# Substitutions in a minibinder against a lysine-specific demethylase-like protein

The target was the lysine-specific demethylase-like domain-containing protein from Sauria.

Target sequence: MMNALKMRAESYNEWASNVNEALEAKVNNKRSLINFKALIEESEMKKFPDNDLLRHLRLVTQDADKCASVAQQLLNGKRQTRYRSGGGKCPNQLTVNELRLFVRQLYALPCVLSQTPLLKVTGKEHKCLP

Starting binder sequence: SNRKREIREIIIELFKINPEIAIDFLALLDEDDLEDDSAFEFSKYISEEQLDRALEKYGDNPRMRKLLELMKEAKKERQ

Predicted structure:
Amino acid sequence: MMNALKMRAESYNEWASNVNEALEAKVNNKRSLINFKALIEESEMKKFPDNDLLRHLRLVTQDADKCASVAQQLLNGKRQTRYRSGGGKCPNQLTVNELRLFVRQLYALPCVLSQTPLLKVTGKEHKCLP
Amino acid sequence: SNRKREIREIIIELFKINPEIAIDFLALLDEDDLEDDSAFEFSKYISEEQLDRALEKYGDNPRMRKLLELMKEAKKERQ
Repeated sequence: MMNALKMRAESYNEWASNVNEALEAKVNNKRSLINFKALIEESEMKKFPDNDLLRHLRLVTQDADKCASVAQQLLNGKRQTRYRSGGGKCPNQLTVNELRLFVRQLYALPCVLSQTPLLKVTGKEHKCLP
Repeated sequence: SNRKREIREIIIELFKINPEIAIDFLALLDEDDLEDDSAFEFSKYISEEQLDRALEKYGDNPRMRKLLELMKEAKKERQ
């Protein structure tokens, strides 16, 4: 019983250290969104307390998920509008301001979005419908 | 024009963060949106493996295929 409590405390301390390192990483050493989600999943599997550290990790992860979702919607929306317009230039072209704001949002995140495409593109999405 | 240079600078920043997302945004651009030597600069920030995946994803798009092949050639010239 006492060894089990000690092992649980050591497991929590290791997890908390990993979370703090992930949240405090510098721009050139940021960890992936997948890594942040894995840390949350570990806390749920091991039933770690829902304290300020875990809440902070969840908030950051939610912000990153929202950023990924906005990127996917932007890319999918612009792609569809561009091809459906036909003829001349797409009226809903990606603007410099939209690009700049998105990049600023990415830099503000404490993690990087996944290297796997969050913005899934299928053959249907690549082609204009006749 | 100022638009081409600004787009190039922003895309390079995006390549530094996540090359695969940068490729997805490149697919939305027109030929007129980029400076002629942009492929050479972009090639500095993407791996051969990532380029192969991008070619698999965008190979049916003639403009993107040409751009990605130029990036591949630029990496080859750098060794």

Every structure and every effect on binding described here was computed, not measured in an experiment.

## The contact face of binder helices 1 and 2

The first mutant changed isoleucine 17 to methionine and was predicted to diminish binding relative to the starting design. In the binder's first helix, Ile17 had rested against target Leu106 and Tyr107. With methionine there, the binder could not be placed reliably on the target. A compact, branched side chain may suit this hydrophobic patch better than a long, flexible one.

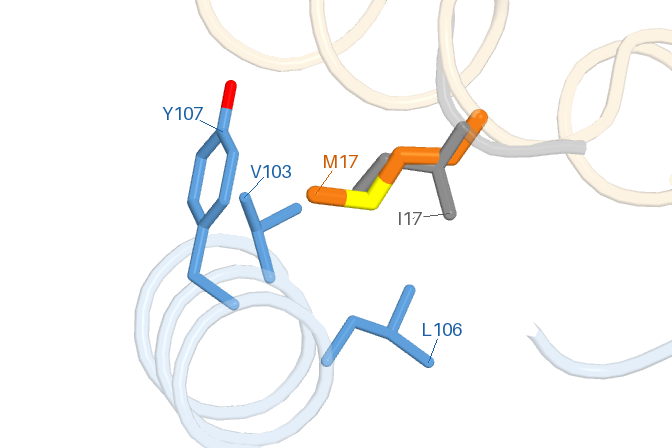
Isoleucine 17 to methionine, with the old side chain in gray, the new one in orange, and target Val103, Leu106 and Tyr107 in blue. Here and below, any dashes link polar atoms that lie close in one sampled model; the description keeps to bonds found in a majority of the models.

Arginine 3 to histidine, isoleucine 10 to tryptophan and phenylalanine 25 to leucine together scored below the starting design. Binder Arg3 had only grazed target residues 93 to 96, while Ile10 had lain against target Leu99 and Arg100. Phe25, in binder helix 2, had sat among target Leu74, Leu75, Leu94, Leu99 and Phe102. No dependable arrangement emerged for the mutant. Crowding at position 10 and poorer filling at position 25 were both plausible, but could not be separated.

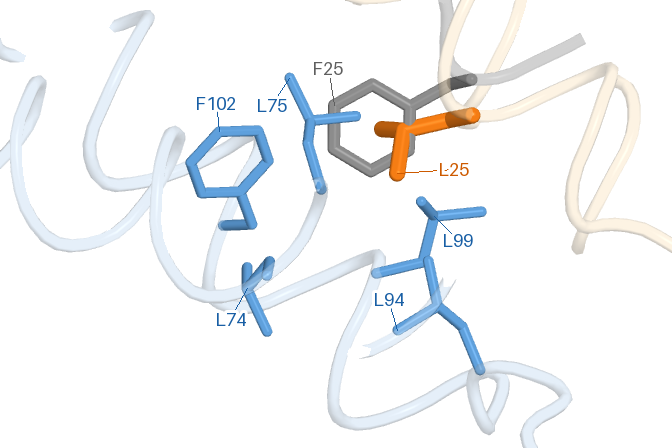
Phenylalanine 25 to leucine, shown with target Leu74, Leu75, Leu94, Leu99 and Phe102.

On its own, isoleucine 10 to phenylalanine was predicted to diminish binding. The binder's position became uncertain, leaving no trustworthy counterpart to the isoleucine's contacts with target Leu99 and Arg100. Since both side chains are hydrophobic, the size or flat shape of the ring seemed the likelier problem.

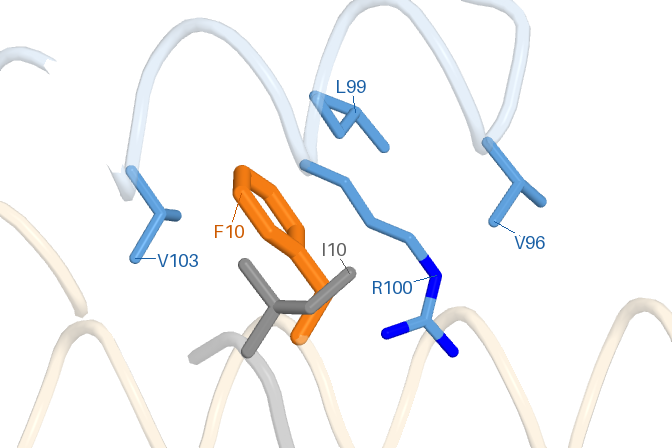
Isoleucine 10 to phenylalanine, beside target Val96, Leu99, Arg100 and Val103.

The next mutant combined isoleucine 17 to leucine, glutamate 20 to asparagine and leucine 28 to tryptophan, and it scored below the starting design. Binder Ile17 had met target Leu106 and Tyr107, and Glu20 had met target Gln115. Binder Leu28 had nestled against target Leu75, Arg79 and Leu94, with its backbone hydrogen bonded to target Arg82. The new complex was too uncertain to show which substitution mattered.

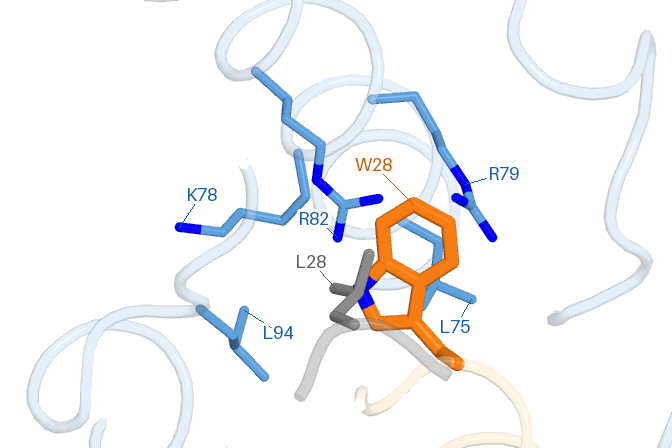
Leucine 28 to tryptophan, with target Leu75, Lys78, Arg79, Arg82 and Leu94.

Changing glutamate 6 to isoleucine, isoleucine 11 to arginine and tyrosine 58 to asparagine was predicted to diminish binding, so the starting design remained the current lead. Binder Glu6 had leaned on target Val96 and Ile11 on target Leu99, while Tyr58 in binder helix 4 had just brushed target Val121. The mutant had no clear placement. Putting a charged arginine beside a leucine could have been costly, although that substitution was not tested alone.

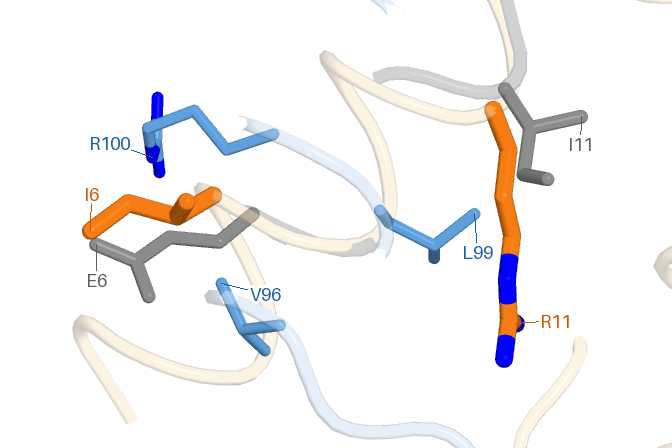
Glutamate 6 to isoleucine and isoleucine 11 to arginine, overlaid on the earlier design's pose, with target Val96, Leu99 and Arg100.

## Binder positions 28 and 14

Leucine 28 to isoleucine scored above the starting design, and this mutant became the current lead. The new helix 2 residue kept the contacts with target Leu75 and Arg79 and the backbone hydrogen bond to target Arg82, but touched target Lys78 in place of Leu94. Isoleucine has the same volume as leucine and branches closer to the backbone. The gain therefore probably reflected shape, perhaps a better fit against the target's leucine and the nonpolar stems of its lysine and arginine.

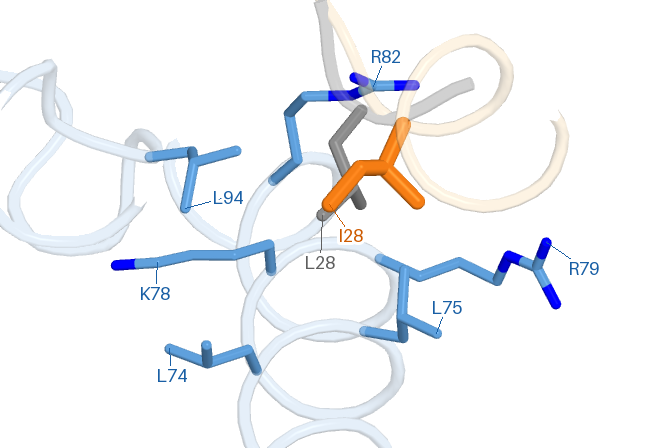
Leucine 28 to isoleucine, near target Leu74, Leu75, Lys78, Arg79, Arg82 and Leu94.

Added to that design, leucine 14 to methionine was predicted to boost binding. In the current lead, Leu14 of binder helix 1 had reached only target Val103, whereas Met14 reached Phe102 as well. Methionine's longer, pliable chain and polarizable sulfur often sit well against aromatic rings, which may have outweighed the loss of the contact between binder Ile11 and target Leu99. Met14 was carried forward with Ile28.

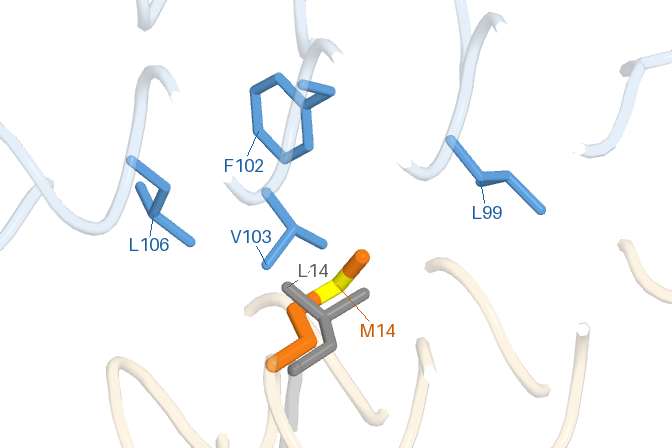
Leucine 14 to methionine, shown with target Leu99, Phe102, Val103 and Leu106.

With isoleucine 28 to tyrosine, the design scored below the current lead. In that lead's model, Ile28 lay against target Leu75 and Leu94. The tyrosine kept Leu75 but exchanged Leu94 for target Val121, and binder Asp24 lost its own contact with target Leu75. The larger ring appeared to reach a new partner at the expense of the local fit, and Ile28 stayed.

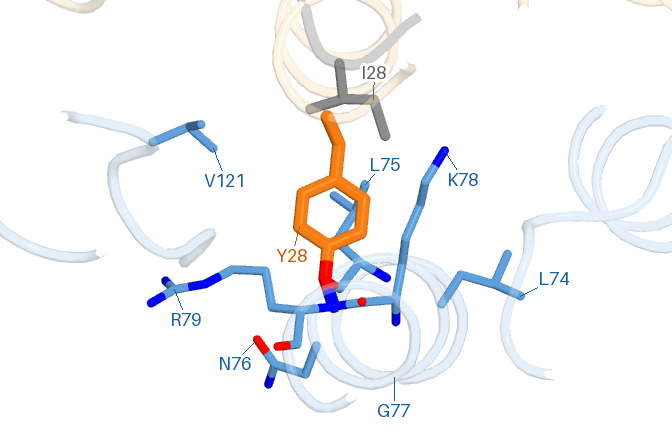
Isoleucine 28 to tyrosine, with target residues Leu74 through Arg79 and Val121.

## An outlying binder loop and the sites around binder Phe25 and Glu6

Isoleucine 46 to valine left predicted binding essentially unchanged. Neither side chain at this binder loop position made a lasting contact with the target, so trimming it presumably altered little at the interface. The substitution was not kept, although binder Tyr58 gained a contact with target Val121.

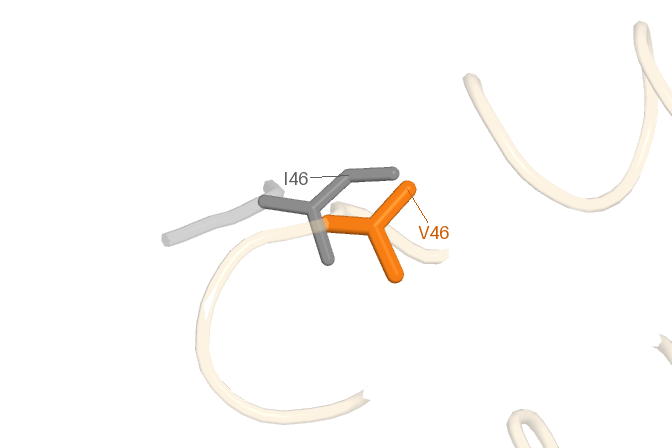
Isoleucine 46 to valine, with no target residue close enough to be drawn.

Phenylalanine 25 to methionine scored far below the current lead. The ring had occupied the hydrophobic cluster of target Leu74, Leu75, Leu94, Leu99 and Phe102, and without it no convincing complex was found. That cluster draws on separate target helices and a loop. A broad, rigid ring may span them in a way that a slender chain cannot, even a nonpolar one.

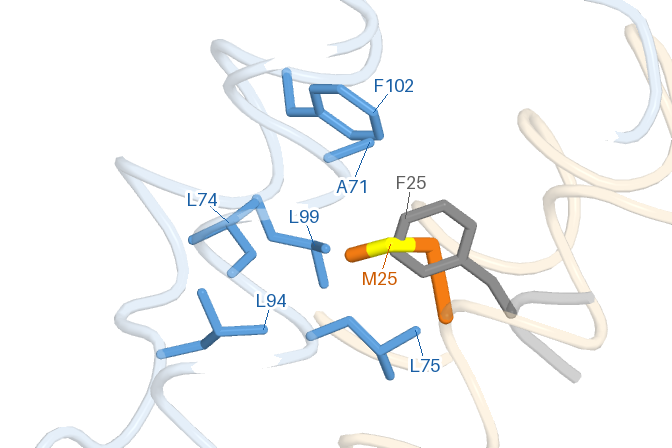
Phenylalanine 25 to methionine, among target Ala71, Leu74, Leu75, Leu94, Leu99 and Phe102.

Changing glutamate 6 to phenylalanine was predicted to diminish binding sharply. In the current lead, binder Glu6 touched target Val96 and formed a salt bridge with target Arg100. The mutant's binding mode was unresolved, but phenylalanine cannot supply the negative charge for that pairing. The lost charge, the added bulk or both could have accounted for the drop.

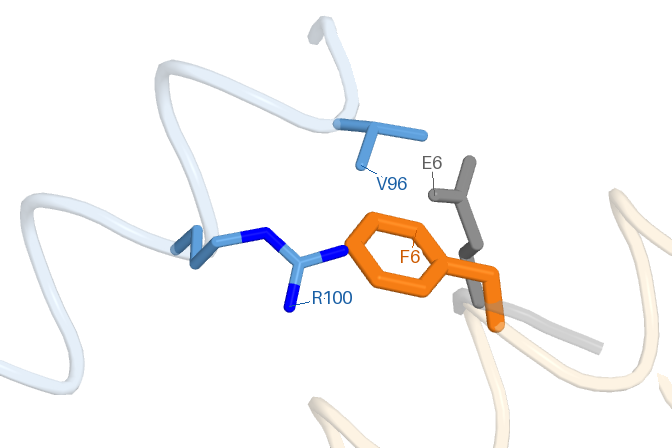
Glutamate 6 to phenylalanine, overlaid on the earlier design's pose, with target Val96 and Arg100.

A mutant carrying arginine 3 to glutamate, aspartate 24 to glutamate and phenylalanine 25 to methionine scored far below the current lead. Binder Arg3 had skimmed target Leu94 and Val96, and Asp24 had touched target Leu75 and hydrogen bonded to target Thr116. No new contacts could be assigned with confidence. Replacing the binder's Phe25 ring with methionine had already caused a large loss alone, so this result said little about the other substitutions, except that they did not rescue it.

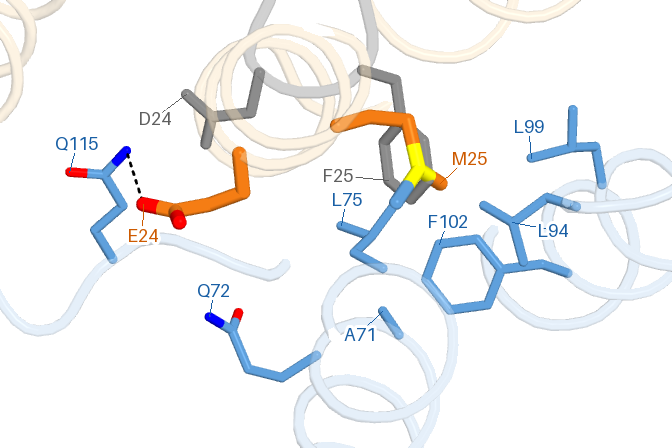
Phenylalanine 25 to methionine and aspartate 24 to glutamate, with target Ala71, Gln72, Leu75, Leu94, Leu99, Phe102 and Gln115.

## The binder loop at position 18 and its flanking helices

Together, isoleucine 10 to threonine, asparagine 18 to glutamate and aspartate 33 to asparagine were predicted to boost binding, and all three entered the current lead. Binder Thr10 preserved the contacts with target Leu99, Arg100 and Val103. In the loop after binder helix 1, Asn18 had hydrogen bonded to the backbone of target Leu113. Glu18 bonded to the backbones of both Leu113 and Ser114 and also lay along target Leu106, Val112 and Leu113. Binder position 33 had no persistent target contact before or after.

The binder also shifted, bringing its Ile7 onto target Val96, its Ile11 back onto target Leu99, and the backbone of its Glu13 into a hydrogen bond with target Tyr107. Glutamate's longer reach and its ability to accept hydrogen bonds from backbone amides offered an appealing explanation, but the smaller residue at position 10 might also have permitted the shift. No single substitution could be credited.

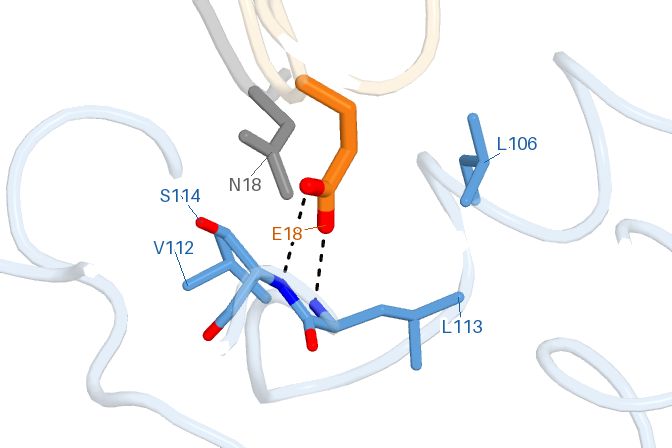
Asparagine 18 to glutamate, beside target Leu106, Val112, Leu113 and Ser114.

Isoleucine 17 to tryptophan, phenylalanine 25 to lysine and isoleucine 28 to tryptophan gave a mutant that scored far below the current lead. Binder Ile17 had covered target Leu106 and Tyr107, Phe25 had filled the target's hydrophobic cluster, and Ile28 had met target Leu75, Lys78 and Arg79. The prediction did not settle on a bound arrangement. A charge within the cluster and bulky rings in place of compact isoleucines were all possible liabilities.

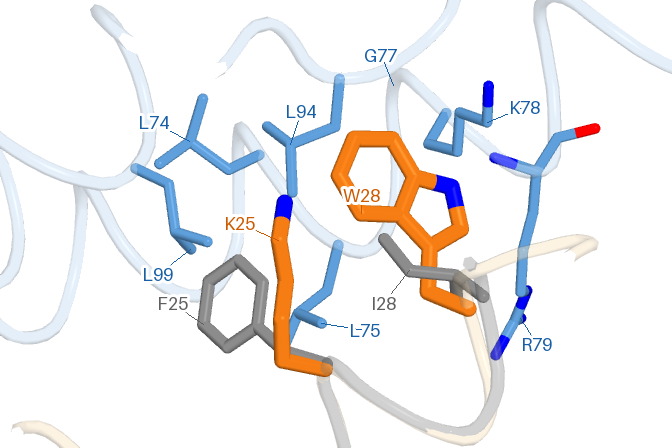
Phenylalanine 25 to lysine and isoleucine 28 to tryptophan, overlaid on the earlier design's pose, with target residues including Leu75, Lys78, Arg79, Leu94 and Leu99.

The combination of arginine 3 to tyrosine, glutamate 6 to tyrosine and glutamate 20 to methionine was predicted to diminish binding greatly. In the current lead, binder Arg3 hydrogen bonded to the backbone of target Leu94, Glu6 lay against target Val96 and paired with target Arg100, and Glu20 had no stable partner. The mutant could not be positioned with any certainty. Its result resembled that of phenylalanine at position 6, though the other substitutions may have contributed.

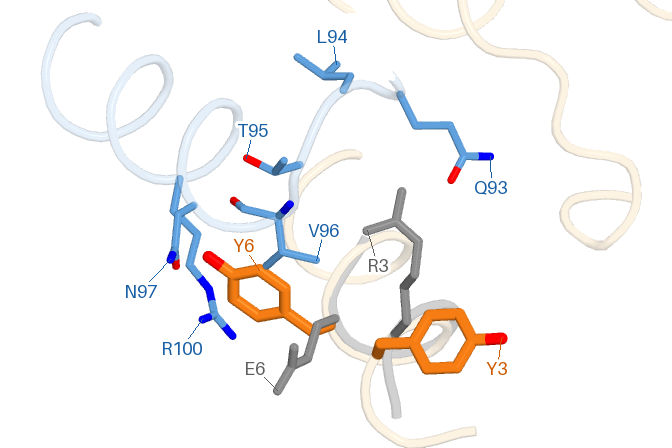
Glutamate 6 to tyrosine and arginine 3 to tyrosine, overlaid on the earlier design's pose, with target Gln93 through Asn97 and Arg100.

Isoleucine 11 to tryptophan, made alone, scored far below the current lead. Binder Ile11 had shared target Leu99 with binder Thr10, Met14 and Phe25, and the tryptophan mutant yielded no reliable complex. There was probably too little room for an indole ring in such a closely surrounded spot.

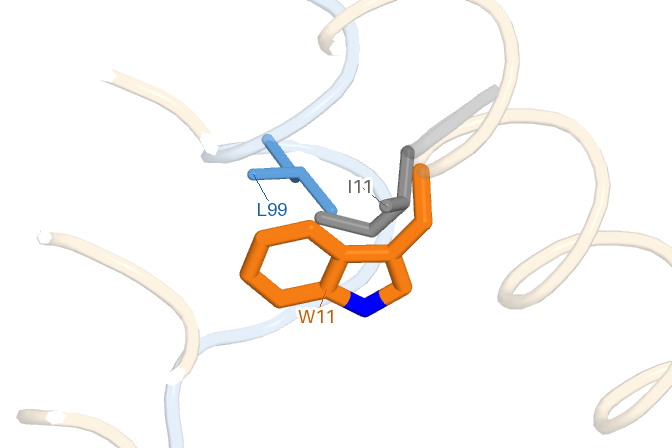
Isoleucine 11 to tryptophan, overlaid on the earlier design's pose, with target Leu99.

Methionine 14 to serine was predicted to diminish binding by a wide margin. Met14 had lain across target Leu99, Phe102 and Val103. The mutant bound differently in the model, with Ser14 hydrogen bonding to target Ser114 and touching target Leu118. A small polar side chain presumably could not cover the original nonpolar surface, and the new hydrogen bonds did not appear to compensate.

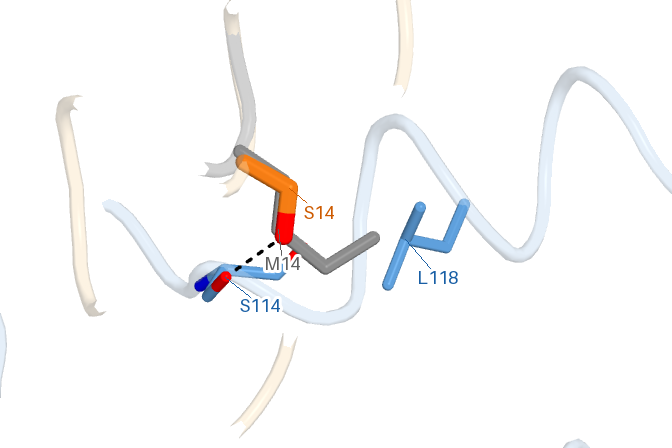
Methionine 14 to serine, with the old binder overlaid on the new pose, beside target Ser114 and Leu118.

Changing glutamate 20 to aspartate gave a design that scored below the current lead. Glu20, in binder helix 2, had made no consistent target contact, and Asp20 came only into glancing contact with target Ser114. These contacts did not explain the loss, although aspartate's weaker tendency to form helices might have played a part.

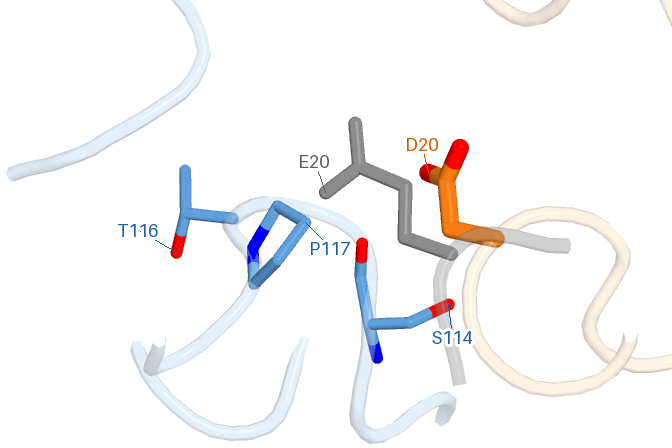
Glutamate 20 to aspartate, near target Ser114, Thr116 and Pro117.

## The interface as a whole

The best design carried isoleucine 10 to threonine, leucine 14 to methionine, asparagine 18 to glutamate, leucine 28 to isoleucine and aspartate 33 to asparagine. It scored far above the starting design, and its interface was predicted with confidence.

Final binder sequence: SNRKREIRETIIEMFKIEPEIAIDFLAILDEDNLEDDSAFEFSKYISEEQLDRALEKYGDNPRMRKLLELMKEAKKERQ

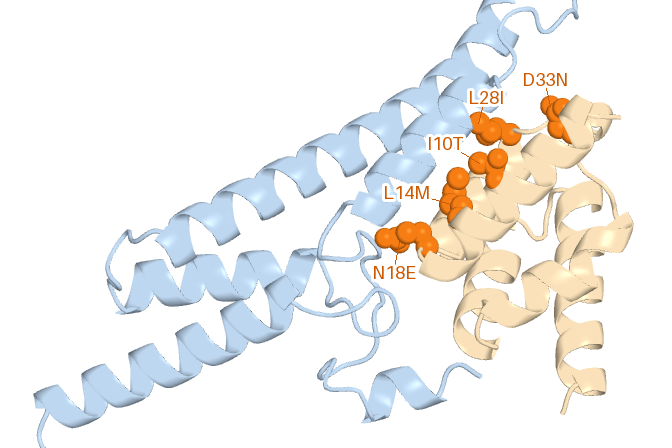
The whole final complex, with the target in pale blue, the binder in pale orange, and side chains that differ from the start as orange spheres.

The predictions favored a closely fitted hydrophobic center. Binder position 25 did best as phenylalanine, set among target Leu74, Leu75, Leu94, Leu99 and Phe102, and position 14 as methionine, reaching across target Leu99, Phe102 and Val103. Isoleucine was preferred at binder position 11 against target Leu99, at 17 against target Leu106 and Tyr107, and at 28 against target Leu75, Lys78 and Arg79. Binder Ile7, Ile21 and Leu29 extended this nonpolar face but were never varied.

Around that center, the favored design used polar side chains: binder Glu6 paired with target Arg100, binder Arg3 met the backbone of target Leu94, and binder Glu18 met the target backbone at Leu113 and Ser114. Support for binder Glu18 and Thr10 came only jointly, along with Asn33. Glutamate was also preferred to aspartate at binder position 20, despite having no regular partner.

The predictions argued against aromatic bulk at binder positions 6, 10, 11 and 28, a small polar residue at 14, and methionine at 17 or 25. Positive charges at 11 and 25 also looked unfavorable, though they appeared only in combined mutants. Overall, the models favored matching each side chain's shape to its own patch of the target over simply making it larger or more hydrophobic.